Mutating an antibody Fv against an ArsR/SmtB family transcription factor

The target was a metalloregulator ArsR/SmtB family transcription factor from Roseibium.

Target sequence: MCSATTEGLVPSEDERLATVYRALAHPARLAILRRLRSEPGACCGDIVKCLPLAQSTVSQHLQALKDAGLLMCQVKGRCCHYRVNEAGLQFARAASADFLDEIRIVDATGSSDKAITAVEQPPVCCPEGADP

Starting Fv, numbered sequentially along each chain: VH: EVQLQESGPSLVKPSQTLSLTCSVTGDSVSSFRRSWIRKFPGNKLEYMGYIDYNGSTYYHPSLKSRISITRDTSKNQYYLQLNSVTTEDTATYYCARHPLQYWGQGTSVTVSS VL: DIVLTQSPATLSVTPGDSVSLSCRASQSVGAVVHWYQQKSHESPRLLIKYVTFLNSGIPSRFSGSGSGTDFTLSINSVETEDFGMYFCQQYIGDLLTFGGGTKLEIK

All structures and binding changes described here were computed, not measured in the lab.

With heavy-chain H to K at position 98 and light-chain F to K at position 53, the binder was predicted to hold the target less firmly. Heavy-chain H98 had hydrogen-bonded to target D98, and light-chain F53 had rested against target S12, E13 and R16. The variant could not be placed reliably, so neither lysine could be singled out. The starting design remained the current lead.

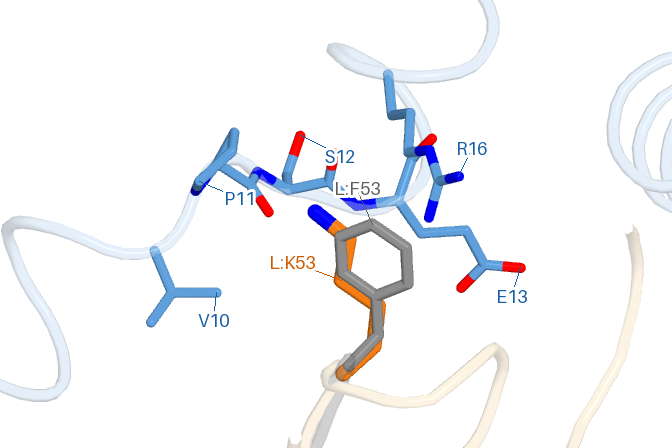
Light-chain F to K at position 53, overlaid on the earlier pose near target V10 to E13 and R16, with the old side chain gray, the new one orange and the target blue. Throughout, dashed lines are the polar contacts of just the one model drawn; some don't hold up in repeat predictions, and the text doesn't count them.

The next design paired heavy-chain F to K at position 32 with light-chain I to T at position 92, and the predicted effect was neutral. Heavy-chain K32 kept phenylalanine's contact with target E102, hydrogen-bonded to its backbone and reached D101. The smaller light-chain T92 only grazed target Q90, where isoleucine had packed. Gain and loss may have cancelled, and neither mutation was kept.

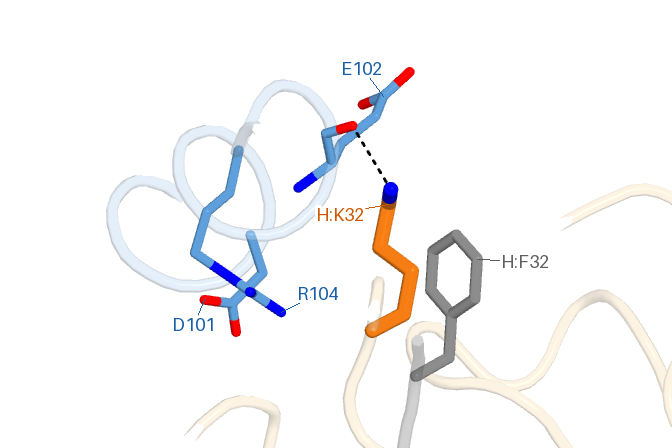
Heavy-chain F to K at position 32, with target D101, E102 and R104.

Once light-chain V to L at position 32 and I to K at position 92 were introduced, the Fv became a weaker binder in the prediction. Both original residues had packed against target Q90, and the valine also against A94. With no dependable model of the new complex, the cause stayed unclear, and the pair was dropped.

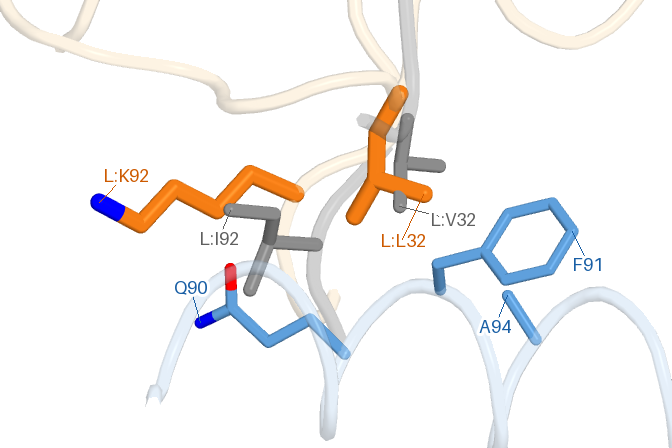
Light-chain V to L at position 32 and I to K at position 92, with target Q90, F91 and A94.

A design carrying heavy-chain S to T at position 30 and light-chain Y to H at position 91 was set against the current lead, and its predicted binding was inferior. Heavy-chain S30 had only brushed target R104 and V106, whereas light-chain Y91 had packed on A94 and hydrogen-bonded to D98. The shorter histidine might have failed to reach D98, although the pose was too uncertain to tell. Both mutations were discarded.

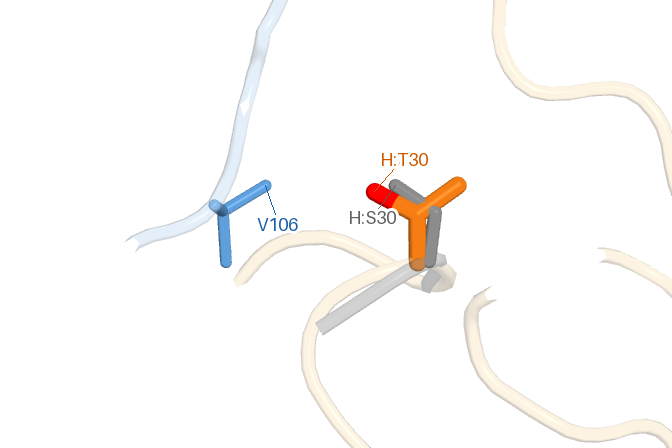
Heavy-chain S to T at position 30, overlaid on the earlier pose beside target V106.

With light-chain G to T at position 30, A to S at position 31 and Y to W at position 50, the modelled grip loosened. The first two sites had made only glancing contacts. Light-chain Y50, however, had lain against target E13, F91 and A95 and hydrogen-bonded to D98. Tryptophan is bulkier and lacks that hydroxyl, a possible cost that the unsettled pose could not confirm. The current lead stood.

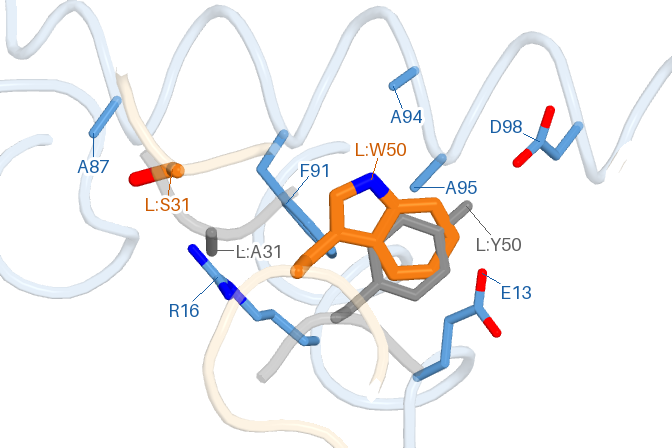
Light-chain Y to W at position 50 and A to S at position 31, with target E13, R16, A87, F91, A95 and D98.

Heavy-chain Y to R at position 53, together with light-chain G to A at position 30 and Y to Q at position 50, had an unfavorable predicted effect and was not kept. No trustworthy pose emerged. Arginine put a positive charge where tyrosine had packed against target R104, and glutamine removed the ring beside target F91. Either could have hurt.

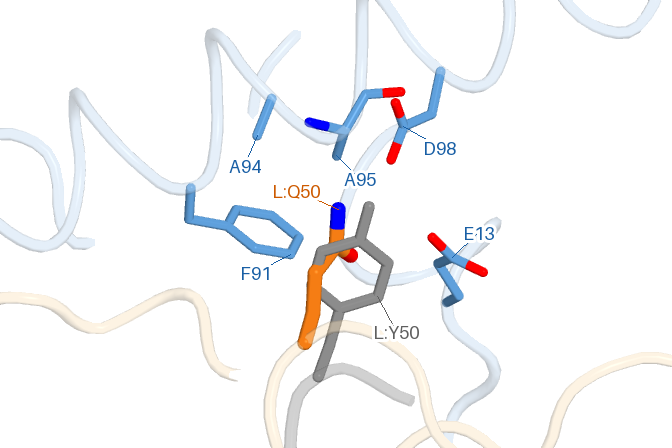
Light-chain Y to Q at position 50, with target E13, F91, A94, A95 and D98.

Once light-chain S to I at position 28 and F to M at position 53 were in place, the Fv was expected to bind more weakly, and both were dropped. Light-chain S28 had made no lasting target contact, so suspicion fell on the lost F53 ring. Flexible methionine may cover target S12, E13 and R16 less well, though its placement was uncertain.

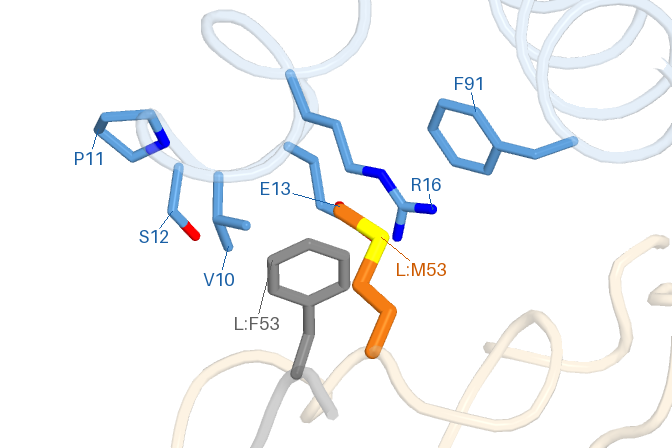
Light-chain F to M at position 53, with target V10 to E13, R16 and F91.

A design combining heavy-chain S to Y at position 31, heavy-chain H to N at position 98 and light-chain I to L at position 92 proved inferior to the current lead in predicted binding. The original residues had supplied, respectively, a backbone hydrogen bond to target R104, a hydrogen bond to D98 and packing on Q90. No clear pose showed which had suffered, and all three were restored.

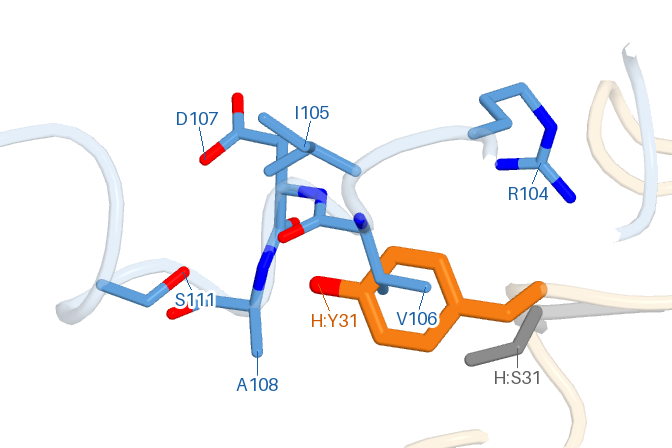
Heavy-chain S to Y at position 31, overlaid on the earlier pose near target R104 to A108 and S111.

With heavy-chain P to I at position 99 and light-chain Y to H at position 91, the binder was predicted to hold on less firmly and was set aside. Proline had scarcely met target D98 but may have shaped its own loop. The complex was again poorly defined, and a second setback involving light-chain H91 suggested that histidine replaced tyrosine's contacts badly.

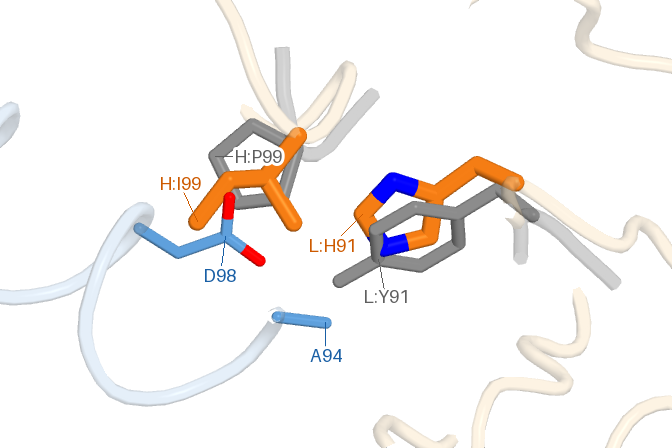
Light-chain Y to H at position 91 and heavy-chain P to I at position 99, with target A94 and D98.

For light-chain G to N at position 30 with Y to H at position 50, the computed effect on binding was unfavorable. Asparagine replaced a glycine that had skimmed target A87 and Q90, while histidine offered a smaller ring beside F91. Without a reliable pose the two could not be separated, and neither was retained.

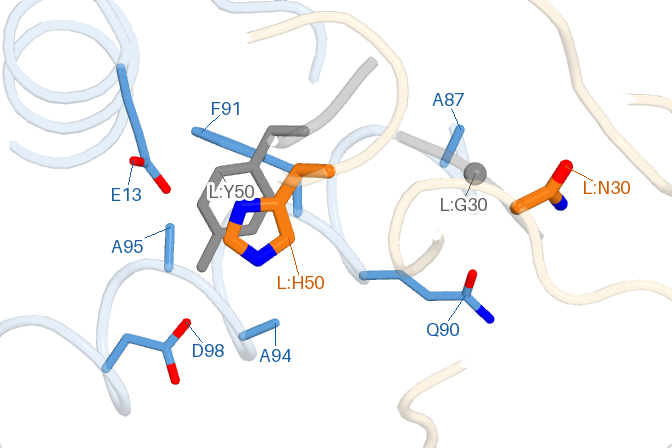
Light-chain Y to H at position 50 and G to N at position 30, with target E13, A87, Q90, F91, A95 and D98.

Once heavy-chain Y to H at position 53, light-chain G to Y at position 30 and light-chain T to E at position 52 were introduced, the Fv became a tighter binder in the prediction. Light-chain Y30 packed against target E86, A87 and Q90, a helical surface that glycine had left largely uncovered. Heavy-chain H53 preserved the packing on R104, and light-chain E52, like the threonine, made no persistent contact. The new ring was the likeliest contributor, though it was not tested alone. This design became the current lead.

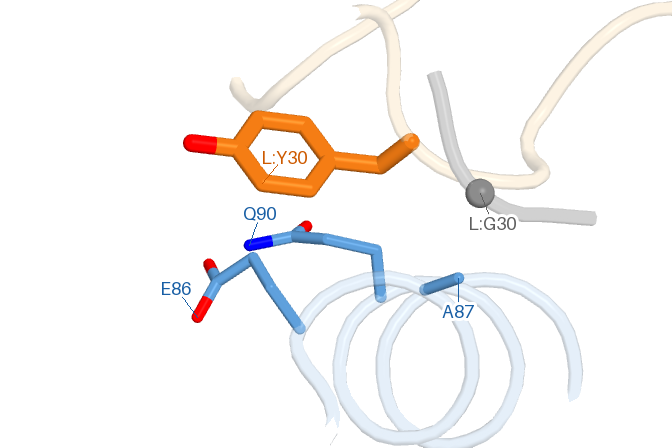
Light-chain G to Y at position 30, with target E86, A87 and Q90.

A design with heavy-chain F to I at position 32 and light-chain Y to R at position 91 was set against the current lead, and its predicted binding was superior. Light-chain R91 exchanged tyrosine's packing on target A94 and hydrogen bond to D98 for a salt bridge with D98. Arginine has both the reach and the positive charge to suit that aspartate. Heavy-chain I32 packed on target D101 instead of E102 and may also have helped. Both were carried forward.

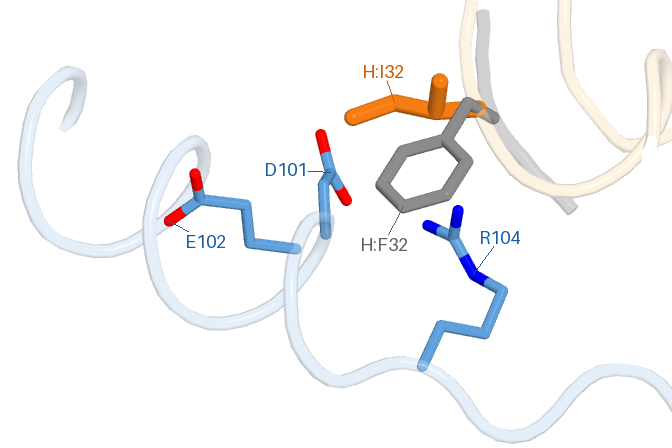
Heavy-chain F to I at position 32, with target D101, E102 and R104.

With heavy-chain R to N at position 97, light-chain Y to L at position 50 and light-chain F to K at position 53, the binder was predicted to hold the target far less firmly. No credible pose remained. Two rings that had shared target E13 and F91 were gone, along with tyrosine's hydrogen bond to D98. Heavy-chain R97 had no regular target contact but may have supported its loop. The current lead was unchanged.

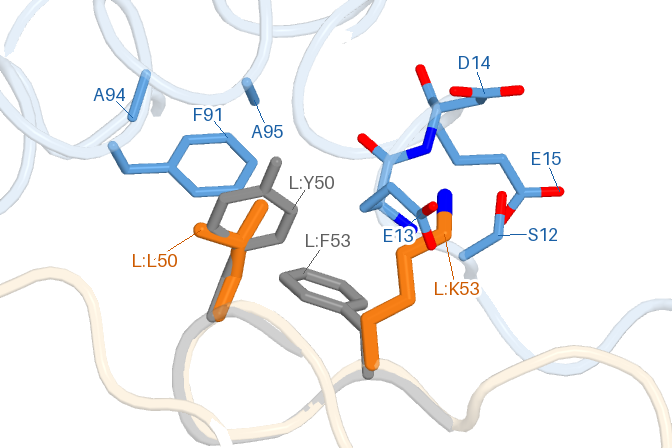
Light-chain Y to L at position 50 and F to K at position 53, overlaid on the earlier pose near target S12 to E15, F91, A94 and A95.

Heavy-chain S to R at position 30 with light-chain V to L at position 32 had a favorable predicted effect, and both were kept. The long arginine packed against target V106, which serine had hardly reached. Leucine packed on target Q90, whereas valine had by then been touching A94, and light-chain Y50 gained a hydrogen bond to the A95 backbone. The same leucine had appeared in a weaker design earlier, so either its partner mutation or the surrounding sequence apparently mattered.

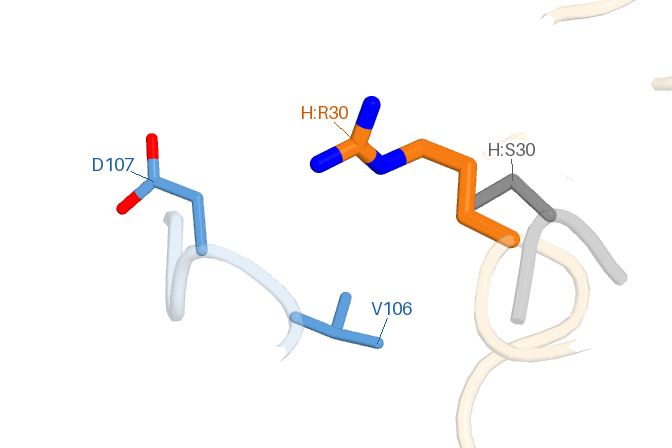
Heavy-chain S to R at position 30, with target V106 and D107.

Once heavy-chain S to N at position 28 and light-chain Y to H at position 50 were introduced, predicted binding was neither tighter nor weaker. Histidine still packed on target F91 and A95 and hydrogen-bonded to E13, but lost the A94 contact and the bonds to A95 and D98. Heavy-chain N28 settled against target V106 and heavy-chain P99 against D98, perhaps compensating. Neither mutation was adopted.

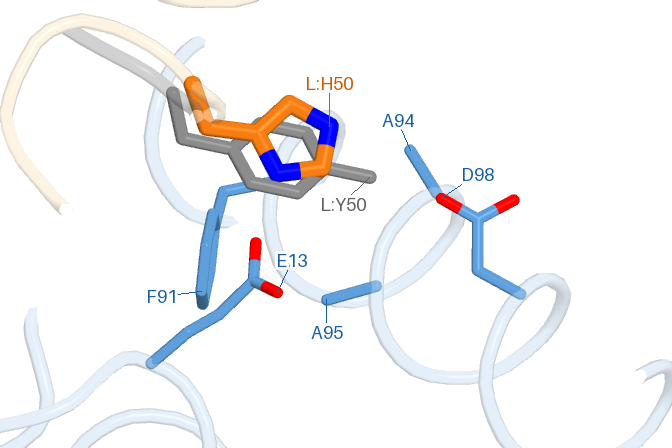
Light-chain Y to H at position 50, with target E13, F91, A94, A95 and D98.

A design with light-chain Y to I at position 50 and I to T at position 92 was inferior to the current lead in computed binding and was dropped. Light-chain I50 retained only the contact with target F91 and made no hydrogen bonds, which probably explained the decline. Light-chain T92 gave up just a faint contact with target R93. New packing of heavy-chain P99 on D98 was evidently not enough.

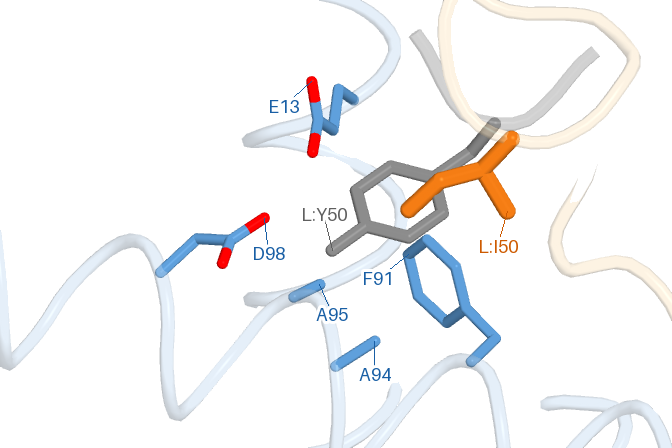
Light-chain Y to I at position 50, with target E13, F91, A94, A95 and D98.

With heavy-chain I to L at position 32, heavy-chain P to K at position 99 and light-chain K to D at position 49, the binder was predicted to hold the target about as firmly. Leucine kept the contact with target D101. Light-chain D49 lost lysine's salt bridge with target E13 and put a negative charge near E13 and D98. Heavy-chain K99 took over that bridge and packed on D98, plausibly offsetting the loss. Heavy-chain H98 shifted its hydrogen bonding to target E102 and the D98 backbone. The current lead was retained.

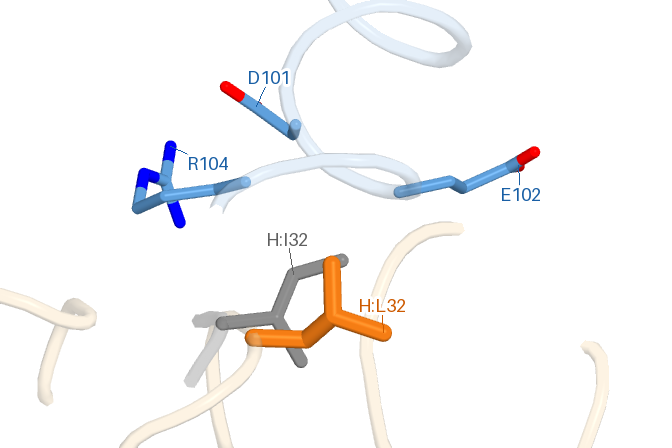
Heavy-chain I to L at position 32, with target D101, E102 and R104.

The best design overall carried heavy-chain R30, I32 and H53 and light-chain Y30, L32, E52 and R91. It was predicted to bind far better than the starting Fv, with moderate confidence in the interface. In this model, light-chain E52 also formed a salt bridge with target R16, which it had not done when introduced.

Final sequence: VH: EVQLQESGPSLVKPSQTLSLTCSVTGDSVRSIRRSWIRKFPGNKLEYMGYIDHNGSTYYHPSLKSRISITRDTSKNQYYLQLNSVTTEDTATYYCARHPLQYWGQGTSVTVSS VL: DIVLTQSPATLSVTPGDSVSLSCRASQSVYALVHWYQQKSHESPRLLIKYVEFLNSGIPSRFSGSGSGTDFTLSINSVETEDFGMYFCQQRIGDLLTFGGGTKLEIK

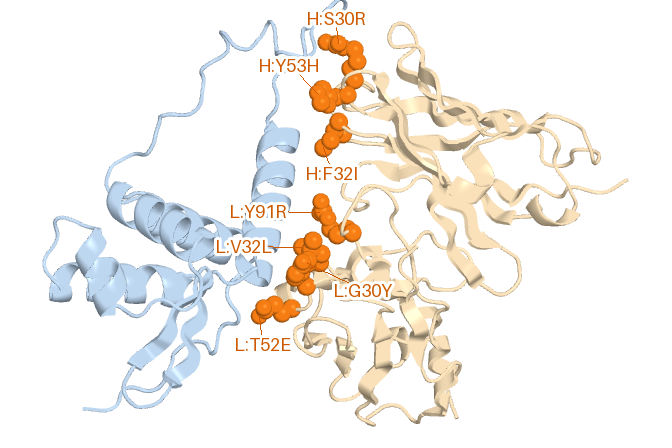
The final complex, with the target pale blue, the binder pale orange and the mutated side chains as orange spheres.

Because mutations always came in groups, the preferences at single positions were inferences. The predictions favored positive or hydrogen-bonding partners for the target's acids: light-chain R91 and heavy-chain H98 at D98, and a lysine at E13, supplied by light-chain K49. They also favored three light-chain rings: Y30 over target E86, A87 and Q90, Y50 against F91, A94 and A95 with a hydrogen bond to D98, and F53 along P11 to E13 and R16. At the edge, heavy-chain R30, I32 and H53 packed on target V106, D101 and R104, while the heavy-chain S31 backbone bonded to R104. The predictions argued against removing the rings at light-chain positions 50 and 53, placing tryptophan at light-chain 50 or histidine at light-chain 91, and replacing heavy-chain H98 with lysine or asparagine.